Review of a minibinder series against enterobactin synthase component D

The target was enterobactin synthase component D from Sulfitobacter: MLDTAAILKAARGLFDVPLGVGLTDPAAVQPPLYPVEEQALTGAIPARRREFAAGRAAARLALLDAGHPAQAIPVQDNRAPVWPRKIVGSITHSRQLCLAVVSGEAQALGVDAEIVQAMDEDMVSTICSEREISQESVLSRDRLALTIFCAKEAAYKAQFPLTGALFGFEVLDVSVYPDAGCFDARFTRTVGPFAVGDSLPGRFAEVAGHLVTGVAIGQRDAEGA

The starting design was an 84-residue minibinder: MREVEEIKVVTISGKLHAEVKFKGDDEYERVSDWDIEFGVTELEHEGVKFRFGENEIIIDAKNEIIVVEPLEDGKTYKIRYFKK

A model of the two together, with the target as the first chain:
Amino acid sequence: MLDTAAILKAARGLFDVPLGVGLTDPAAVQPPLYPVEEQALTGAIPARRREFAAGRAAARLALLDAGHPAQAIPVQDNRAPVWPRKIVGSITHSRQLCLAVVSGEAQALGVDAEIVQAMDEDMVSTICSEREISQESVLSRDRLALTIFCAKEAAYKAQFPLTGALFGFEVLDVSVYPDAGCFDARFTRTVGPFAVGDSLPGRFAEVAGHLVTGVAIGQRDAEGA
Amino acid sequence: MREVEEIKVVTISGKLHAEVKFKGDDEYERVSDWDIEFGVTELEHEGVKFRFGENEIIIDAKNEIIVVEPLEDGKTYKIRYFKK
Repeated sequence: MLDTAAILKAARGLFDVPLGVGLTDPAAVQPPLYPVEEQALTGAIPARRREFAAGRAAARLALLDAGHPAQAIPVQDNRAPVWPRKIVGSITHSRQLCLAVVSGEAQALGVDAEIVQAMDEDMVSTICSEREISQESVLSRDRLALTIFCAKEAAYKAQFPLTGALFGFEVLDVSVYPDAGCFDARFTRTVGPFAVGDSLPGRFAEVAGHLVTGVAIGQRDAEGA
Repeated sequence: MREVEEIKVVTISGKLHAEVKFKGDDEYERVSDWDIEFGVTELEHEGVKFRFGENEIIIDAKNEIIVVEPLEDGKTYKIRYFKK
């Protein structure tokens, strides 16, 4: 059984903005989906329907946690969830959990949760550049690669509602700072409003056998960087 | 509708991550299982439809349907092409 309190606390610690957080078990029975949400599941197998339902249940718990009523979160043509007015959010899942975060104080959010696992060389070469995997770190190679992957996923999900850009792993160059529990995801190409060298800062934590990463865009920054 | 030149697929944390390179392009574009987190099992990009099945990715492209099925080892893939 996962330590849900620890996971929720870790997720909240990844962001400086006021945050609602929700956590569900993808293997558990969830409340029924709203009819408008069912439209996204045409042709979906039972496992994907369960994951989607658990993700939307987590998102509704996050809304309630943030002081907003639970409501339908449909999907629009660009594949992004339709959040309530003035709310942004992100949903992630593993085989063991669905986690959602929402905020009314950010322009965009991205969250990713990955089961801690070994990273073979095919995974590493697909995900990481030589610079990224060779960076000096106290993390083992496996953990560094997983952290880079998880960071890229959170950064990708945060930027996607703003840009609609579909780009590969090489478009982000990640630097990891394990002592501080943070990372920078730096653009290697121009993407929408992001110039080459622009950076999305993020945080990570390991909790309950998962690595969790978070990126917020448009939150207030006390550092004048 | 575009033609697909190359597909790279990896499974990480039980999620399928695919990158597709269209014929004539220099770069790969992401098509990955996190689309379920965005709430779709299908997406359309450049006129090409992508569908994520239980153990397969189905790509409905110009002149062909491509089915990518990961094998038991999680590292190799069977790719089948069906002309339209």

The site on the target included a polar region around H93, D112, E114, E153 and K157, a largely hydrophobic stretch from L166 to F169, a helix carrying M123 and T126, and a loop from R79 to P81. Every structure was computed, as was every judgment of whether a mutation strengthened, weakened or preserved binding; nothing was measured.

Relative to the start, I12->K/K15->H/E27->D in trial 1 weakened the predicted interaction. Binder I12 had rested against target I127 and F149, while binder K15 and E27 had paired with target E114 and R189. The variant could not be placed reliably. A charge in that hydrophobic spot was a plausible cause, but was not tested alone.

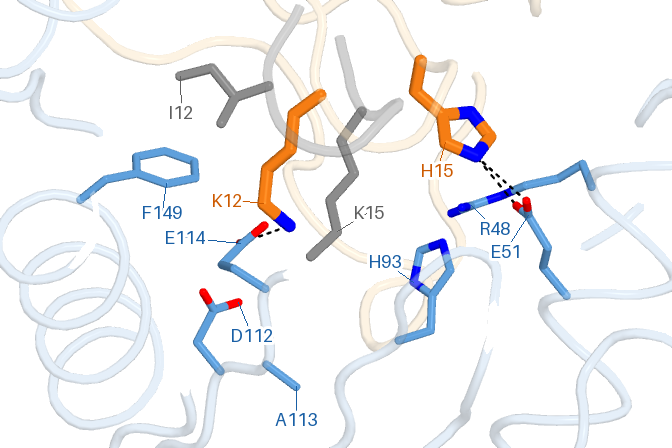
I12->K/K15->H near target H93, E114 and F149, with old side chains gray, new ones orange and target residues blue. Each close-up shows one of several predicted models, with close polar atoms joined by dashes; a bond that most other predictions lack is treated as absent in the text.

In trial 2, I'd call E29->I a big winner for predicted binding. The binder's glutamate had only grazed target L166, whereas isoleucine packed against it, probably giving the leucine a better hydrophobic partner. Although binder K15 lost its salt bridge to target E114, this became the best design so far.

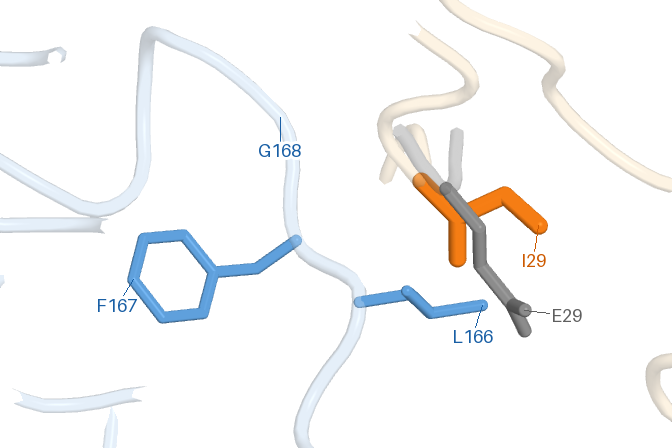
E29->I beside target L166, F167 and G168.

The F38->Y variant of trial 3 brought no predicted gain or loss and was set aside. On the binder's helix, tyrosine kept the contact with target R79 and added P81, suggesting that either aromatic ring could serve.

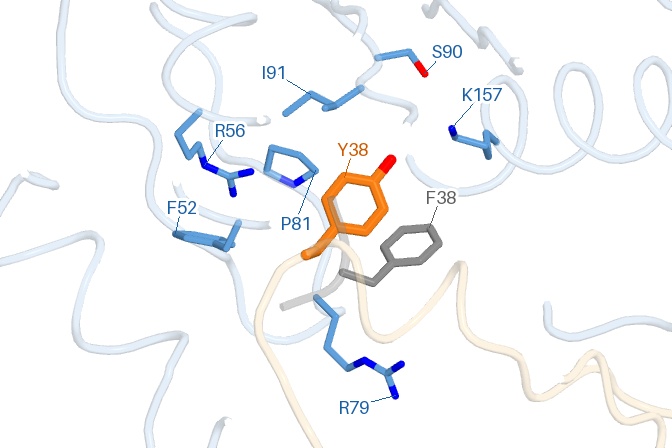
F38->Y among target R79, P81 and K157.

Trial 4 modified the binder through E27->N, and its computed affinity held steady. This loop residue traded a salt bridge with target R189 for a hydrogen bond, so its charge appeared dispensable. Binder E27 stayed.

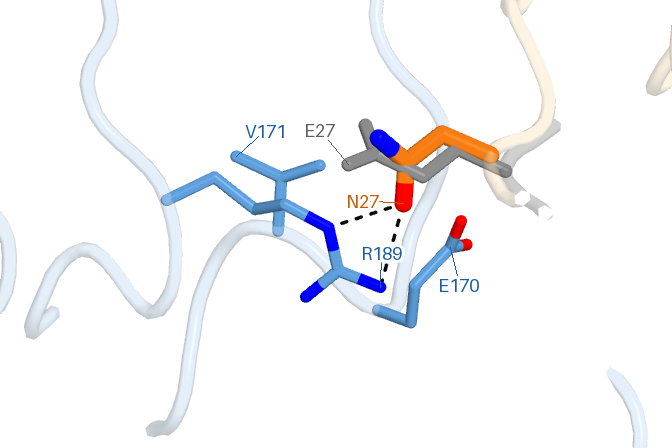
E27->N near target E170 and R189.

The binding prediction for I36->N in trial 5 was no change. The helix residue still touched target E51 and F52, though no longer H93. It apparently did not need to be hydrophobic, but isoleucine was retained.

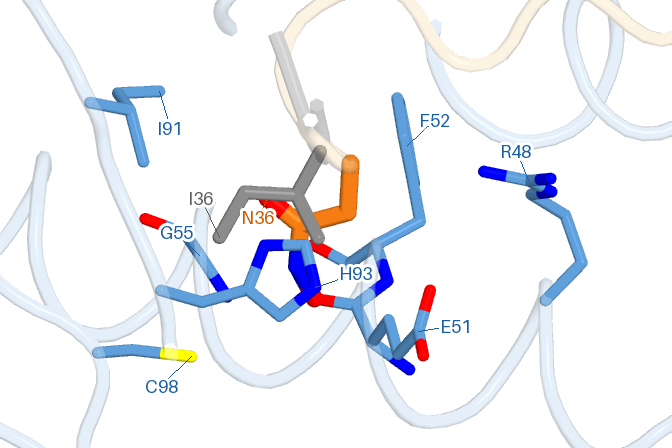
I36->N beside target E51, F52 and H93.

Relative to the best design so far, T41->Q in trial 6 made the modelled interaction neither stronger nor weaker, and was not kept. Glutamine in this binder loop stayed against target A44 but gave up threonine's hydrogen bond to the backbone of target T42.

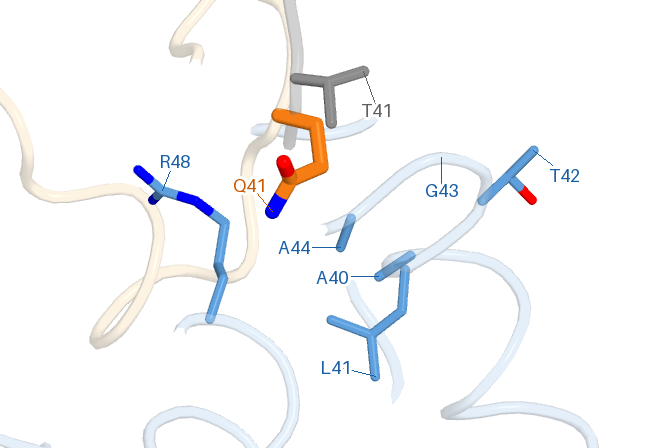
T41->Q near target T42 and A44.

I'd call R30->M/I36->K/F38->L, trial 7, a loser for predicted binding. Methionine on the binder's third strand kept target F169 but lost arginine's salt bridge to E153 and its packing with F167 and G168. Binder K36 gained a salt bridge to target E51, and binder L38 lay against target R79 to P81. Losing arginine may have outweighed those additions, though the effects could not be separated.

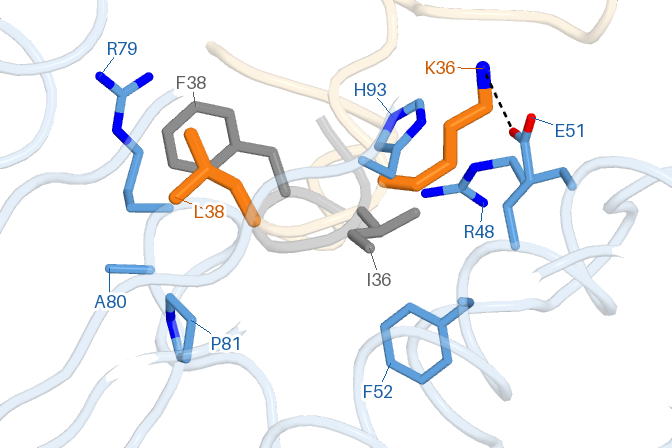
I36->K/F38->L with target R48, E51, R79 and P81.

The T11->V variant of trial 8 was a keeper, predicted to bind better. Both side chains, on the binder's first strand, merely brushed target M123, so direct contacts did not explain the gain. Valine may have settled the strand, since neighbouring V10 now reached target F169. Binder K75 also met target M123.

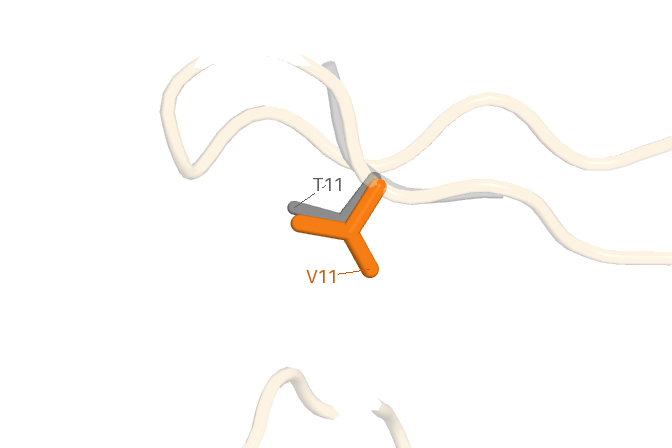
T11->V, with no target residue close enough to be drawn.

With G74->E in trial 9, expected affinity held steady. Glycine had made no lasting contact, and glutamate reached from its loop to pair with target R95, while binder S13 lost a backbone hydrogen bond to target Q117. The changes may have offset each other, and glycine stayed.

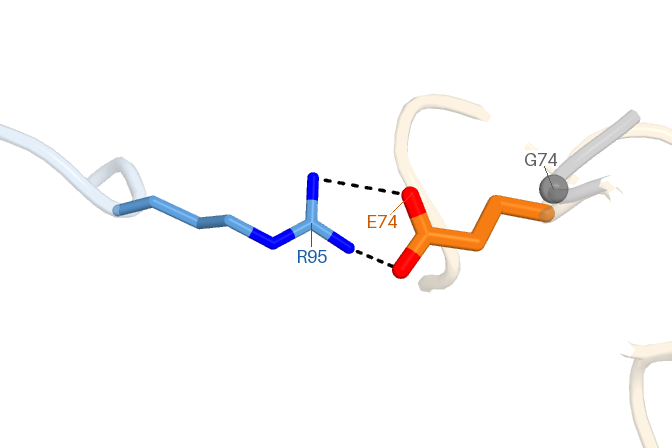
G74->E beside target R95.

For E27->D in trial 10, the computed call was no change, and glutamate stayed. The shorter acid preserved the salt bridge with target R189. This suggested that the loss in trial 1 came from binder position 12 or 15, although the background now differed.

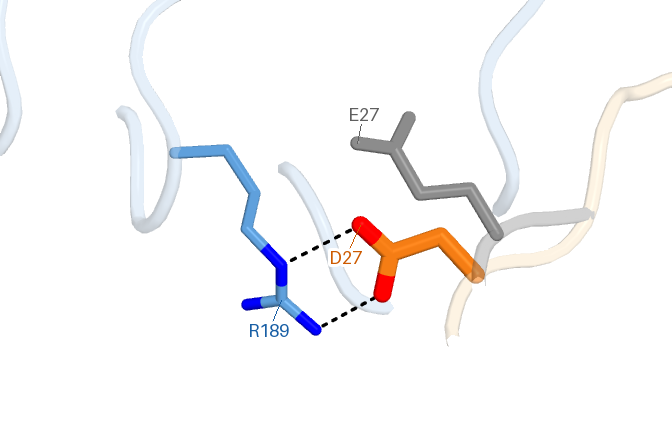
E27->D beside target R189.

Compared with the best design so far, V10->T in trial 11 weakened the predicted interaction. Valine on the first strand had touched target M123, T126, I127 and F169. Threonine kept only T126, and binder I12 lost contact with target M119 and M123. As valine and threonine are similar in shape, the hydroxyl probably suited this mostly nonpolar patch poorly.

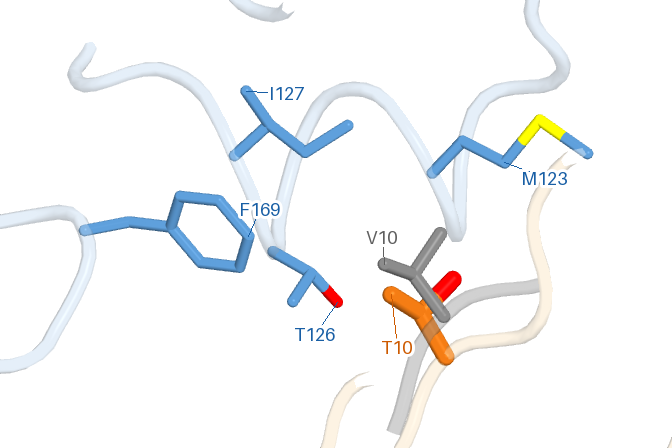
V10->T among target M123, T126, I127 and F169.

In trial 12, I'd call D33->K/W34->P/D35->L a winner for modelled binding. Binder D33 had paired with target R48; lysine instead formed salt bridges with target D112 and E114 and a hydrogen bond to the H93 backbone. Binder W34 had touched target R79 and Y156, whereas proline, which often suits a helix's first turn, lay against target E153, Y156 and K157. Binder D35 had scarcely reached target R79, and leucine now packed against target L166. Charge matching and packing may both have helped, but no mutation could be credited alone. All three were carried forward.

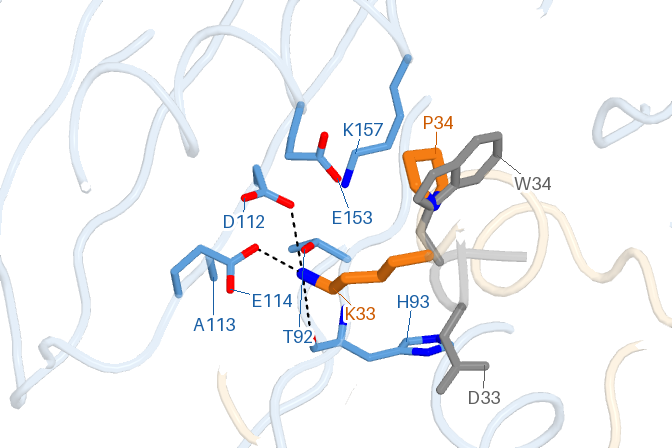
D33->K/W34->P near target H93, D112, E114, E153 and K157.

The V10->N/R30->K/E37->D variant of trial 13 was one to drop, predicted to bind far worse. Asparagine added a hydrogen bond to target T126 but put a polar group where threonine had fared poorly. Lysine kept the salt bridge to target E153 while losing contact with F167 and G168 and the backbone bond to L166. Aspartate retained glutamate's links to target H93 and K157. Preserving the charges was evidently not enough, though blame could not be assigned.

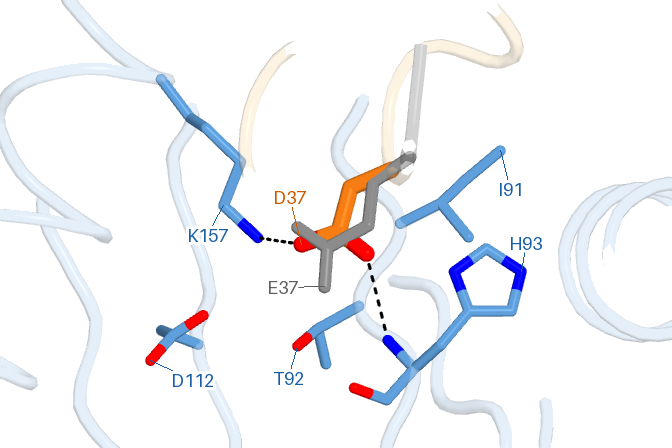
E37->D among target T92, H93, D112 and K157.

Trial 14 modified the binder through I29->E, and predicted affinity fell. The restored glutamate still touched target L166, but binder K33 lost its bond to target H93, and binder P34 lost contact with target E153 and K157. Together with trial 2, this suggested that the contact with target L166 was more useful when hydrophobic.

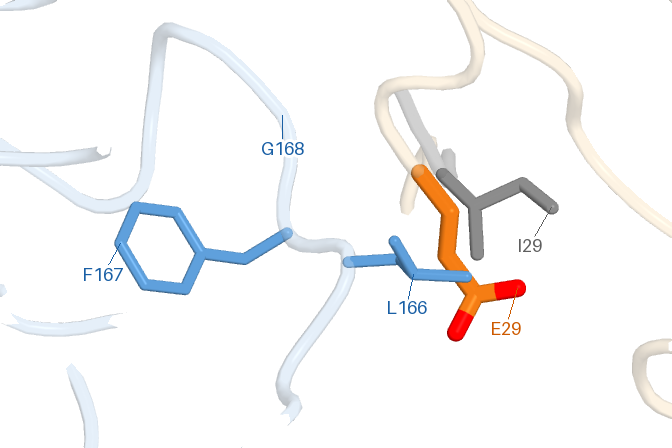
I29->E beside target L166, F167 and G168.

The computed call for E19->D/F38->I/F52->I in trial 15 was a loss. Aspartate on the second strand kept the hydrogen bond to the backbone of target F169 but sat near the like charge of E170. Binder I38 held target K157 and F160 while losing A80, P81 and a backbone bond to R56. Binder position 52 lost its marginal touch on target R48. Repulsion or poorer packing could have contributed.

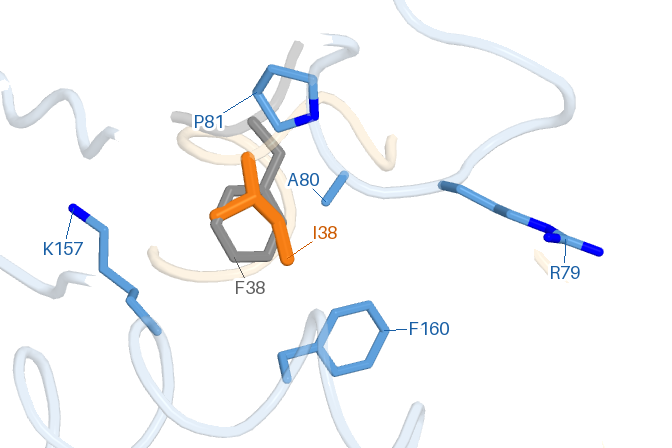
F38->I with target A80, P81, K157 and F160.

Against the best design so far, T41->V in trial 16 made the predicted interaction far weaker. Threonine's hydrogen bond to the backbone of target A40 gave way to packing against target R79, and binder R30, K33 and P34 each lost contact with a partner or a bond to it. Glutamine had been tolerated in an earlier background without a backbone bond, so polarity may have mattered more than any particular bond.

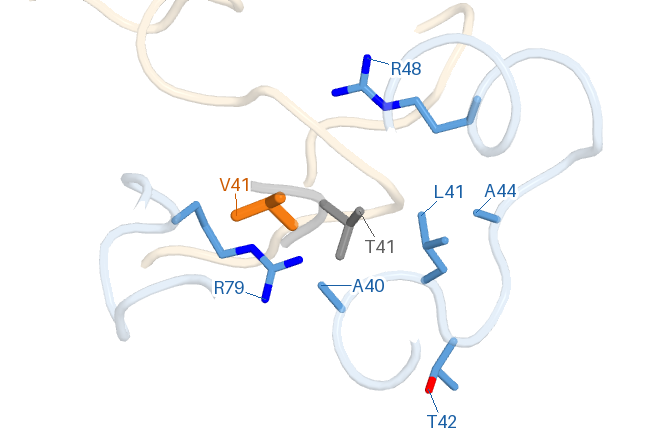
T41->V near target A40, T42 and R79.

I'd call F38->E in trial 17 a loser for expected binding. Glutamate formed hydrogen bonds to target S90 and the I91 backbone but gave up the ring's contacts with target A80 and F160. Those bonds probably did not repay the lost packing and the cost of partly burying a charge.

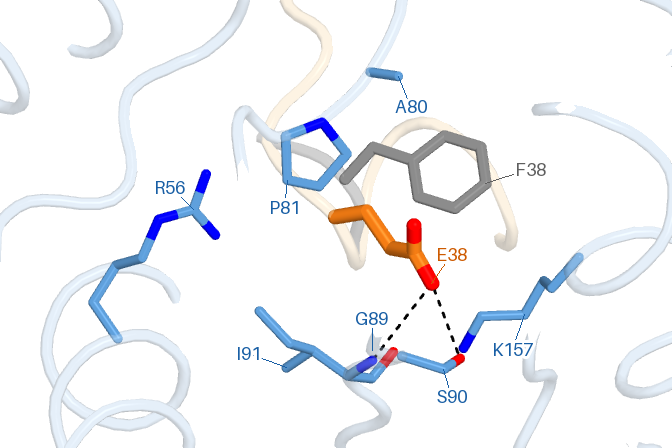
F38->E among target A80, P81, S90, I91 and K157.

The best design overall came from trial 12. It carried T11->V/E29->I/D33->K/W34->P/D35->L and was predicted to bind far better than the start: MREVEEIKVVVISGKLHAEVKFKGDDEYIRVSKPLIEFGVTELEHEGVKFRFGENEIIIDAKNEIIVVEPLEDGKTYKIRYFKK

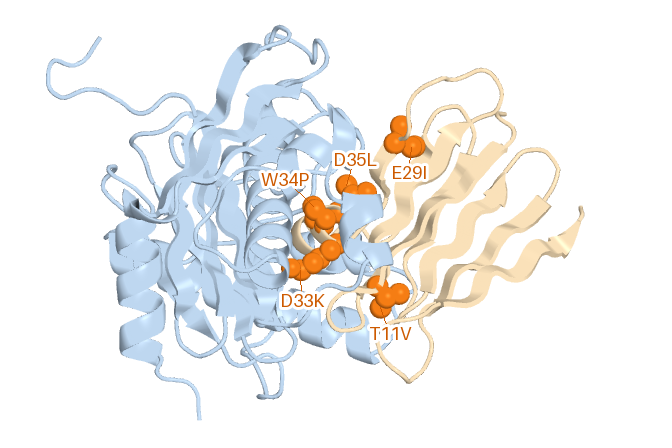
The final complex, with the target pale blue, the binder pale orange and side chains that differ from the start as orange spheres.

The predictions favored hydrophobic binder side chains against the target's nonpolar patches: isoleucine at 29 beside target L166, valine at 10 near the helix bearing target T126, and an aromatic ring at 38 between target P81 and F160. Valine at binder position 11 also helped, apparently indirectly. Binder K33, P34 and L35 were favored as a set, placing a positive charge by target D112 and E114 and more nonpolar surface by target Y156 and L166. Binder R30 and E37, paired with target E153 and K157, looked worth keeping, though they were changed only in combinations.

Binder positions 27, 36 and 74 tolerated the single mutations tried, and an added salt bridge or hydrogen bond did not by itself promise a gain. The predictions favored keeping binder position 41 polar, and avoiding a polar side chain at 10 or an acid at 29 or 38.